# Reshaping a minibinder against serine acetyltransferase

An arginine in a loop of serine acetyltransferase, an enzyme of cysteine biosynthesis, marks this site, beside strands bearing valines and threonines. An 89-residue minibinder meets it with helices 3 and 4.

Target sequence: MDIPTSTRIDGNPIVHHPVGLVISDNAHIENNVQLRQNTTIGVRRSGGPAPRLREGADIGANVVILGGVTVGERATIGAGSVVLIDIPPGAIAVGNPARIVRKDQ

Starting binder: SIEDLLEELRELAEKHGFPPEFVVEGEKIILRLAEKGGSSPEKAYIGWTEALQEILDLADEFAEEEDDDEFIAQLVNLLQRLFNLMMNQ

Predicted starting complex, target first:
């Protein structure tokens, strides 16, 4: 597991299985974010912006999140998803590309 | 089912005008730019992180379509599945 020095990790992210977990420079992982195996949080192109995972976001295994997107508070990302868009707080997103399948309503 | 994933990658690349060809040799993924004699531009990857970053940069360079998100998502998904299968052999 490689976490570059510019990555922000607030408090205690919950890492269930750190195997294959990759987090790029400048990513911001807030408190209580859940991370699982084979998940990549990275930039979409070299030198580009990195993702922000807001408090309590629940990230499945084998997820890829790319670019300057925000995964909102307590949002859930289904396993195997590729996230290229912002995910609202409390939403559930799945797929490749990930789509919002349930909002917090 | 490495062969199946490579066929899916080939079809995806052809559909979206992505020139590099994907080949697996042993534990390596090799990208070949077969156009224009193609003899020199060959790059081999063993690591997921490095391969993903380089392939994403290439996809950005060769982007001709407005719906890059669909292509990028499918490409990333197939590559992740390919690497997972190669590393679990």
């Amino acid at each position: 597991m490689d976490i570059p020095t510019s990555t922000r990790i607030d408090g205690n992210p919950i890492v269930h299985h750190p195997v294959g977990l990759v987090i790029s420079d400048n990513a911001h992982i807030e408190n209580n974010v859940q991370l699982r195996q084979n998940t990549t949080i990275g930039v979409r192109r070299s030198g580009g912006p990195a993702p922000r995972l807001r408090e309590g976001a629940d990230i499945g295994a084998n997820v890829v999140i790319l670019g300057g997107v925000t995964v909102g508070e307590r949002a859930t990302i289904g396993a195997g998803s590729v996230v290229l868009i912002d995910i609202p707080p409390g939403a559930i997103a799945v797929g490749n590309p990930a789509r919002i399948v349930r909002k917090d309503q | 089912s490495i062969e199946d994933l490579l066929e899916e990658l080939r079809e995806l690349a052809e559909k979206h005008g992505f020139p590099p060809e994907f080949v697996v040799e042993g534990e390596k993924i090799i990208l070949r730019l077969a156009e224009k004699g193609g003899s020199s531009p060959e790059k081999a990857y063993i690591g997921w992180t490095e391969a993903l970053q380089e392939i994403l940069d290439l996809a950005d360079e060769f982007a001709e379509e407005e719906d890059d998100d669909e292509f990028i998502a499918q490409l990333v998904n197939l590559l992740q599945r390919l690497f997972n299968l190669m590393m679990n052999q």

All structures and outcomes here are computed, and experiments could tell a different story.

Initially, binder D69 forms a salt bridge with that arginine, target R44, and binder L56 rests against it. Each trial swaps binder residues in the baseline, the best design so far.

## Trial 1: D60Y

What does a tyrosine do at position 60 of helix 3?

Prediction: D60Y outperforms the starting design in silico and becomes the baseline. The aspartate only grazes target R45, whereas the ring lies against it, a pairing that suits arginine's flat, charged end. Binder Y45 also gains hydrogen bonds to the backbone of target N38 and T39, which may contribute. In exchange, binder W48, Q53 and L56 lose contacts with target T40, S46 and L66, respectively.

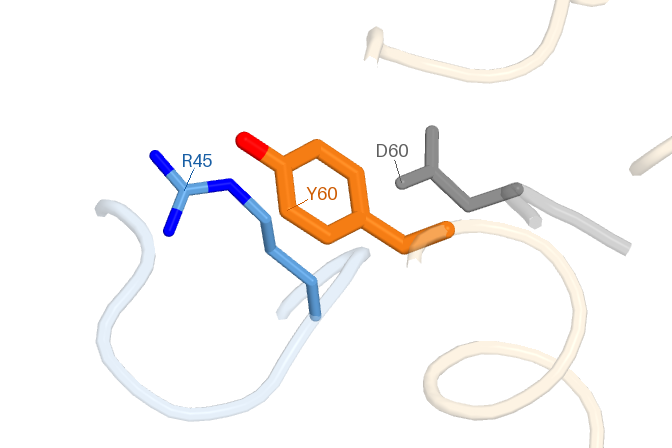
D60Y beside target R45, with the old side chain gray, the new one orange and target residues blue. The close-ups each come from a single predicted structure, whose polar contacts are dashed; the text follows the consensus of the predictions, so the two can differ.

## Trial 2: E42A

Can alanine replace this helix 3 glutamate?

Prediction: E42A is predicted to destabilize the complex greatly. The glutamate sits against target D2, a like charge, so removing it might seem helpful. Yet the variant has no reliable placement on the target, which that contact does not explain.

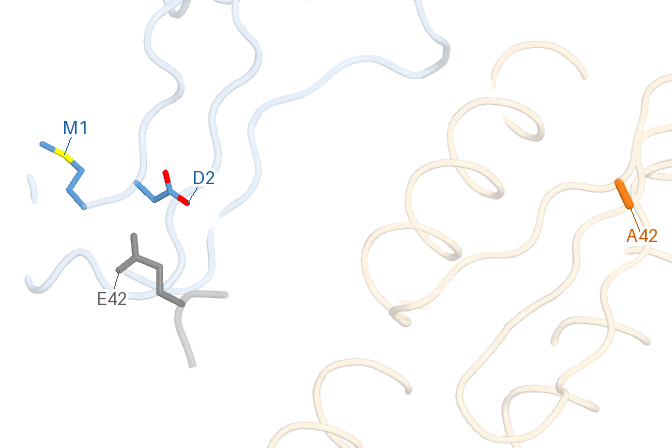
E42A overlaid on the earlier pose, near target M1 and D2.

## Trial 3: P41S, Y45N and I46R

How do these helix 3 swaps fare together?

Prediction: The combination scores below the baseline. Binder Y45 lies across target G20, V22, N38 and T39 and hydrogen-bonds to the backbone of N38 through T40; asparagine merely brushes G20. Serine 41 loses proline's faint touch on target V19, and neither residue at 46 makes lasting contact. The tyrosine is the obvious suspect, but this trial cannot separate the swaps.

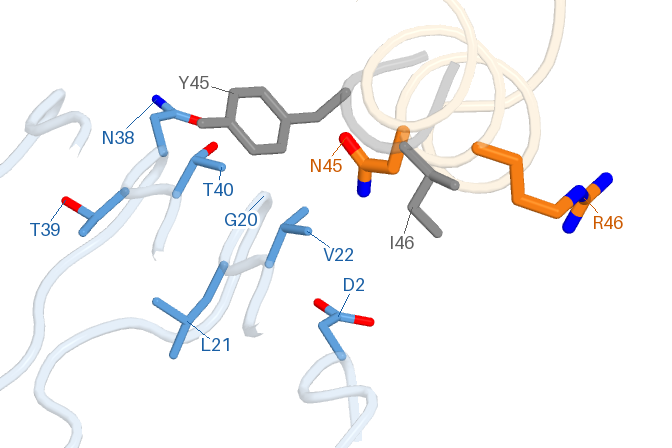
Y45N and I46R near target D2, G20, V22 and N38 through T40.

## Trial 4: Y45N

What does Y45N do alone?

Prediction: It is predicted to weaken binding sharply. The tyrosine's packing and hydrogen bonds give way to glancing contacts with target V19 and G20, and binder I72 leaves target R44. Asparagine can form hydrogen bonds, but it probably lacks the reach and broad face this patch needs.

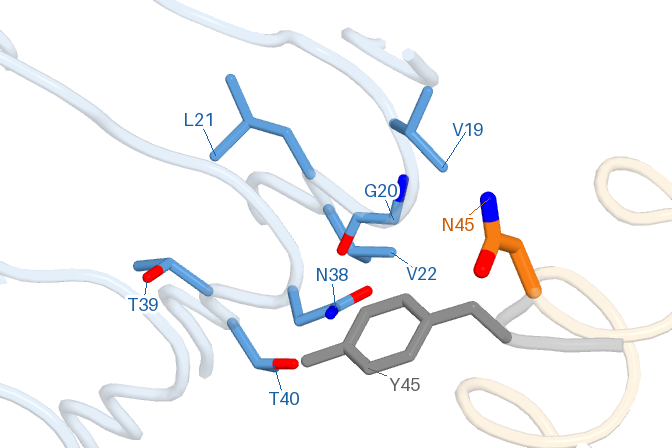
Y45N among target V19 through V22 and N38 through T40.

## Trial 5: Q80M

Does methionine suit position 80 of helix 4?

Prediction: Q80M is far inferior by the score. The glutamine only skims target N62 and V64, yet with methionine the model finds no dependable binding arrangement. A polar group may be preferred here, though such light contacts do not account for the size of the drop.

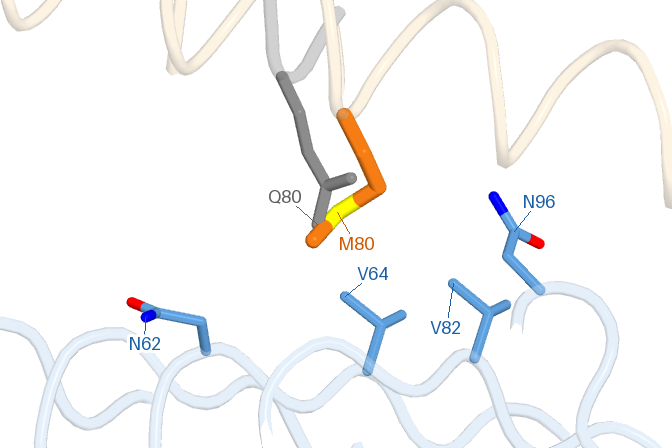
Q80M overlaid on the earlier pose, near target N62, V64, V82 and N96.

## Trial 6: Q53M, E66V and A73L

What follows from hydrophobic swaps in helix 3, the next loop and helix 4?

Prediction: This variant underperforms badly in silico, and its placement becomes uncertain. In the baseline, binder Q53 lightly touches target V43 through S46, E66 forms a salt bridge with target R45, and A73 nestles against target N96 and P97. Valine cannot keep the salt bridge, and leucine may crowd the alanine's spot, but neither effect is isolated.

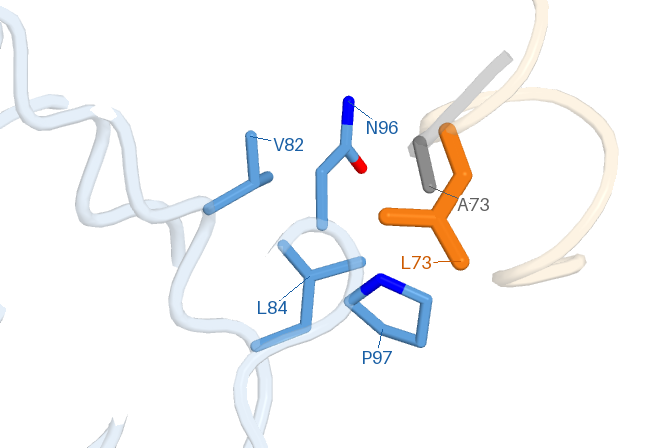
A73L near target V82, L84, N96 and P97.

## Trial 7: D68P

How does proline fare in the loop before helix 4?

Prediction: D68P is predicted to destabilize the complex. Neither residue holds the target, but the binder shifts, perhaps because proline constrains the loop. The contacts given up in trial 1 return, while binder Y45 loses its packing on target G20 and V22 and its hydrogen bond to the N38 backbone. That appears to be a poor trade.

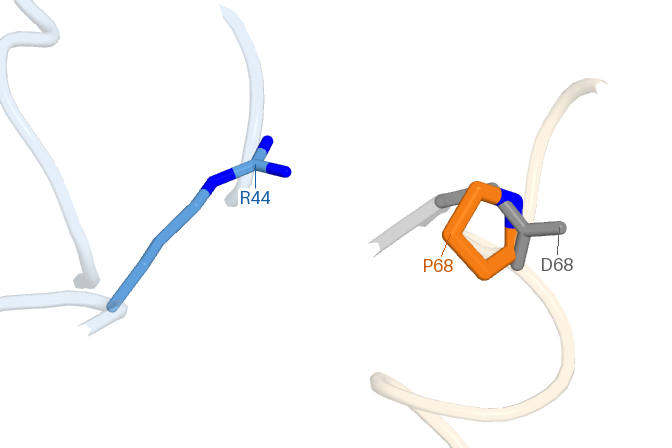
D68P near target R44.

## Trial 8: P41S

What happens with P41S alone in helix 3?

Prediction: The variant scores far below the baseline. Proline makes only a faint contact with target V19, yet serine leaves the binder without a trustworthy position. The contacts do not explain this, or why trial 3, which includes this swap, suffers less.

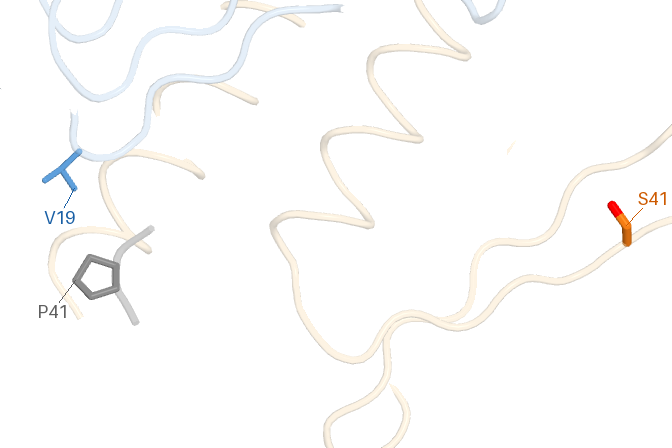
P41S overlaid on the earlier pose, near target V19.

## Trial 9: V76A

Can helix 4 manage with a smaller side chain at 76?

Prediction: V76A is predicted to weaken binding severely, and no convincing arrangement emerges. The valine fits against target V64 and V82. Alanine has two fewer carbons and probably leaves this hydrophobic patch underfilled.

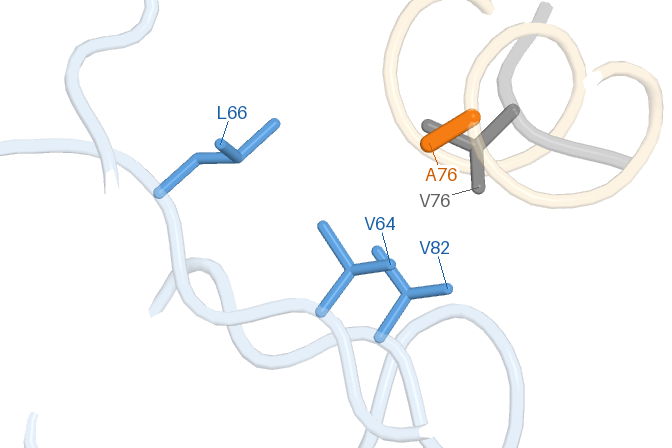
V76A facing target V64, L66 and V82.

## Trial 10: I46R

What does I46R do by itself in helix 3?

Prediction: It is superior by the score and joins D60Y in the baseline. Isoleucine makes no lasting contact, whereas the long, positive arginine reaches target D2 in a salt bridge. Binder E42 gains hydrogen bonds to the backbone of target M1 and G20, and binder T49 gains one to target T40. Trial 3 thus contained a swap that helps when made alone.

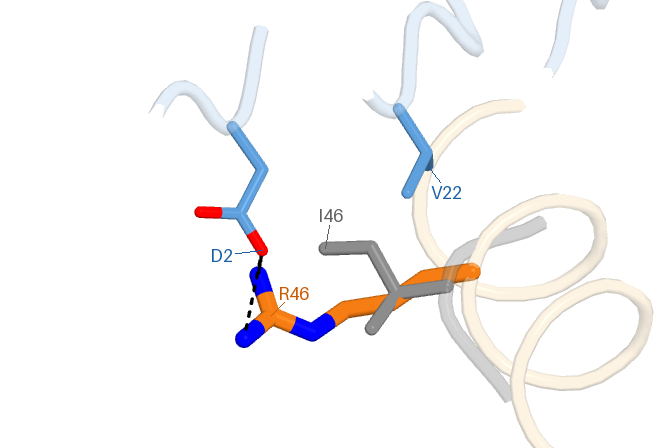
I46R near target D2 and V22.

## Trial 11: Y45N

How does Y45N fare with the new arginine next door?

Prediction: It underperforms heavily in silico. Of the tyrosine's partners, asparagine keeps only target G20, touching it and hydrogen-bonding to its backbone. Binder E42 and T49 lose their bonds to target G20 and T40. A new backbone hydrogen bond from binder D67 to target R44 apparently cannot compensate.

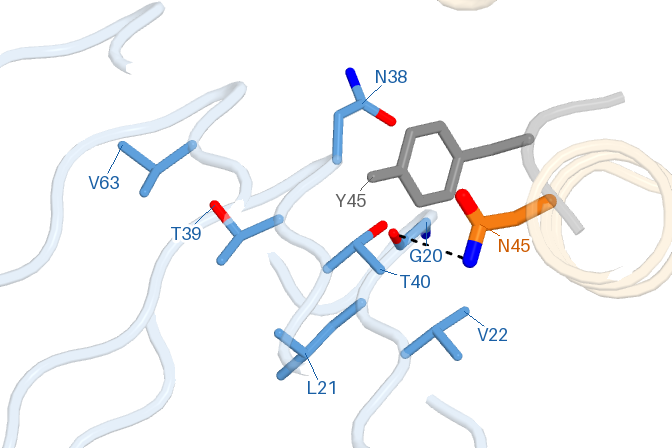
Y45N among target G20 through V22, N38 through T40 and V63.

## Trial 12: W48M, D67V and L85M

What comes of these swaps in helix 3, the loop and helix 4?

Prediction: Together they are predicted to stabilize the complex, and all three enter the baseline. Methionine 48 gives up tryptophan's contact with target V64, position 67 still just brushes target R44, and position 85 has no stable contact before or after. Binder Y60 now also leans on target R44. That may help, but no single swap can be credited.

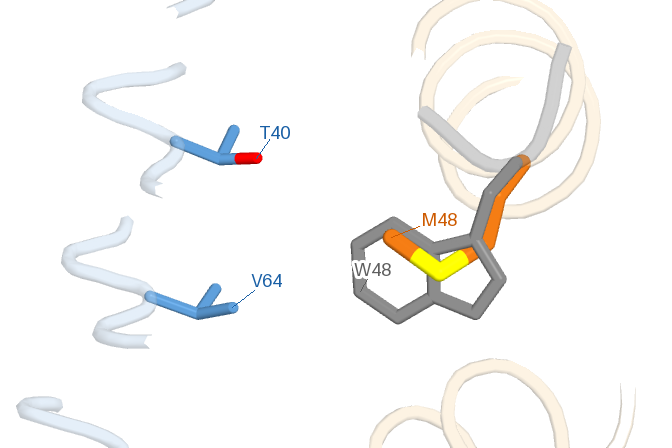
W48M near target T40 and V64.

## Trial 13: E65Q

Does the charge at loop position 65 matter?

Prediction: E65Q scores level with the baseline and is not kept. The glutamate has no persistent partner, and glutamine only grazes target R45, so the charge seems dispensable.

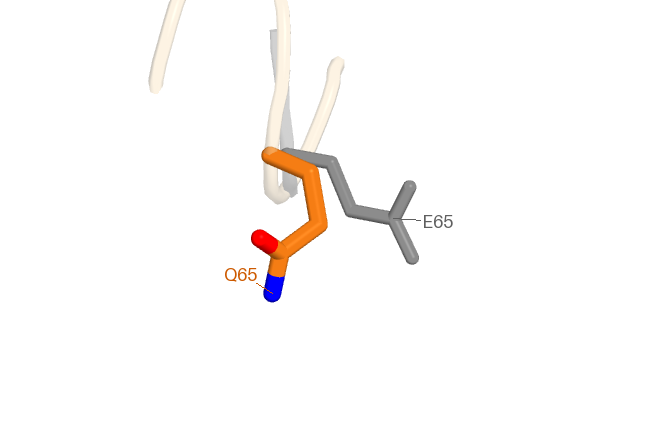
E65Q, with no target residue close enough to be drawn.

## Trial 14: E42L

What does leucine do at position 42 of helix 3?

Prediction: E42L leaves predicted binding essentially unchanged, and the baseline stands. The glutamate's hydrogen bonds to the backbone of target M1 and G20 give way to a light touch on G20, so they appear nonessential. Side-chain size might explain the contrast with alanine, although that trial used an earlier baseline.

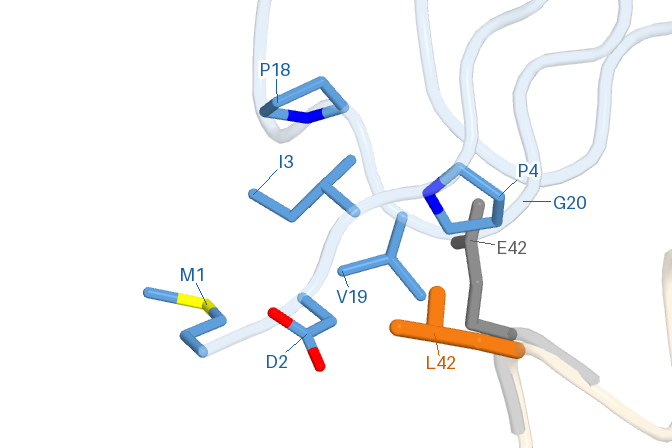
E42L near target M1 through P4 and P18 through G20.

## Trial 15: E42S, Y45N and V76T

How do these polar swaps in helices 3 and 4 combine?

Prediction: The set is inferior by the score. Serine 42 trades glutamate's hydrogen bonds for contact with target V19. Asparagine 45 reaches target G20, N38 and T40 but misses V22 and T39. Threonine 76, shaped like valine, still meets target V64 and V82, while binder A73 loses its packing on target N96. Earlier trials make Y45N a likely contributor.

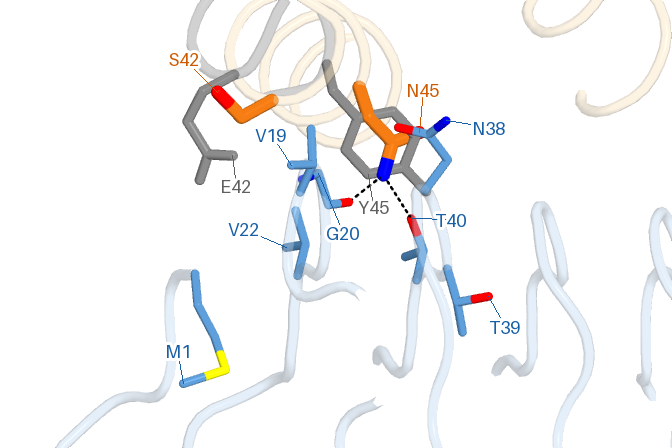
Y45N and E42S near target M1, V19, G20, V22 and N38 through T40.

## Trial 16: E42V, I72D and A73I

What if a helix 3 swap accompanies two neighboring ones in helix 4?

Prediction: The variant falls far below the baseline by the score, with no credible placement. Valine 42 cannot make glutamate's side-chain hydrogen bonds. Binder I72 had rested on target R44 and L84, and aspartate, though it could pair with arginine, is a poor partner for leucine. Isoleucine 73 may be too bulky beside target N96 and P97. Their separate effects are unknown.

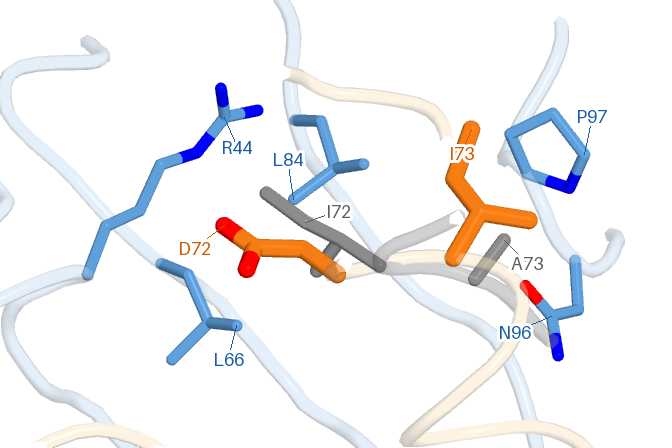
A73I and I72D near target R44, L66, L84, N96 and P97.

## Trial 17: E65N

What does asparagine do at loop position 65?

Prediction: E65N performs about the same in silico and is not adopted. Unlike glutamate, it hydrogen-bonds to target R45, but binder I72 loses contact with target R44. An added hydrogen bond need not improve a design.

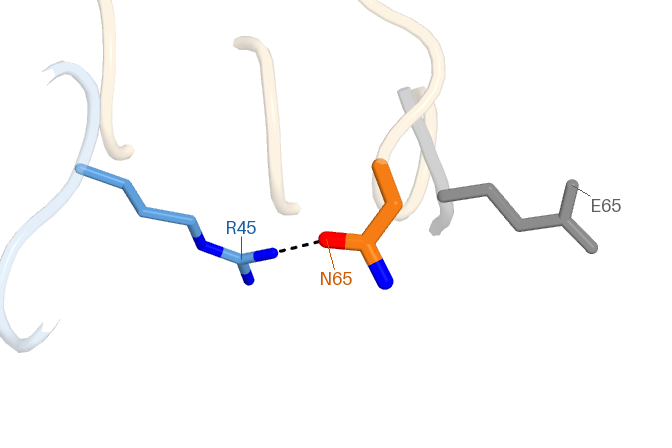
E65N near target R45.

## The final design

The best design comes from trial 12 and carries I46R, W48M, D60Y, D67V and L85M. It scores far above the start, with a confidently modelled interface.

Final binder: SIEDLLEELRELAEKHGFPPEFVVEGEKIILRLAEKGGSSPEKAYRGMTEALQEILDLAYEFAEEEVDDEFIAQLVNLLQRLFNMMMNQ

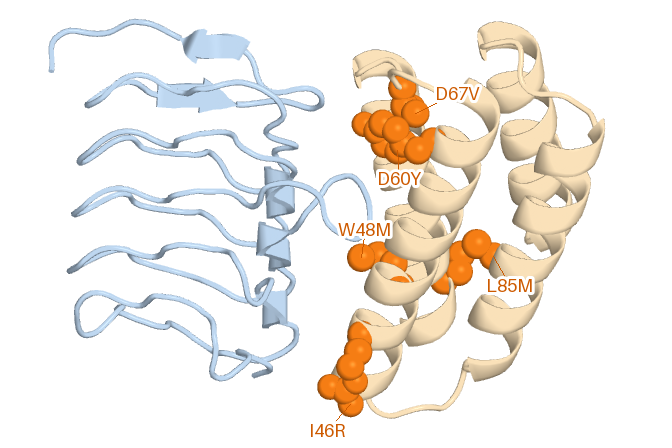
The final complex, with the target pale blue, the binder pale orange and side chains that differ from the start as orange spheres.

## What does this target want from a binder?

The predictions favor a large aromatic that can hydrogen-bond at binder position 45, covering target G20, V22 and N38 through T40. They also favor tyrosine at 60 against target R44 and R45, and arginine at 46, although its salt bridge to target D2 is not among the final design's main contacts. Binder D57 and D69, never swapped, supply acidic partners for target S46 and R44.

On helix 4, the modelled interface uses a valine-sized side chain at 76 against target V64 and V82. A hydrophobic residue at 72 and a small one at 73 also look preferable, though these were changed only in combinations.

The predictions argue against shrinking binder Y45 or V76, against proline at 68, and against P41S, E42A and Q80M, whose large effects the contacts leave unexplained. Position 65 tolerates neutral amides and position 42 tolerates leucine, without predicted gain.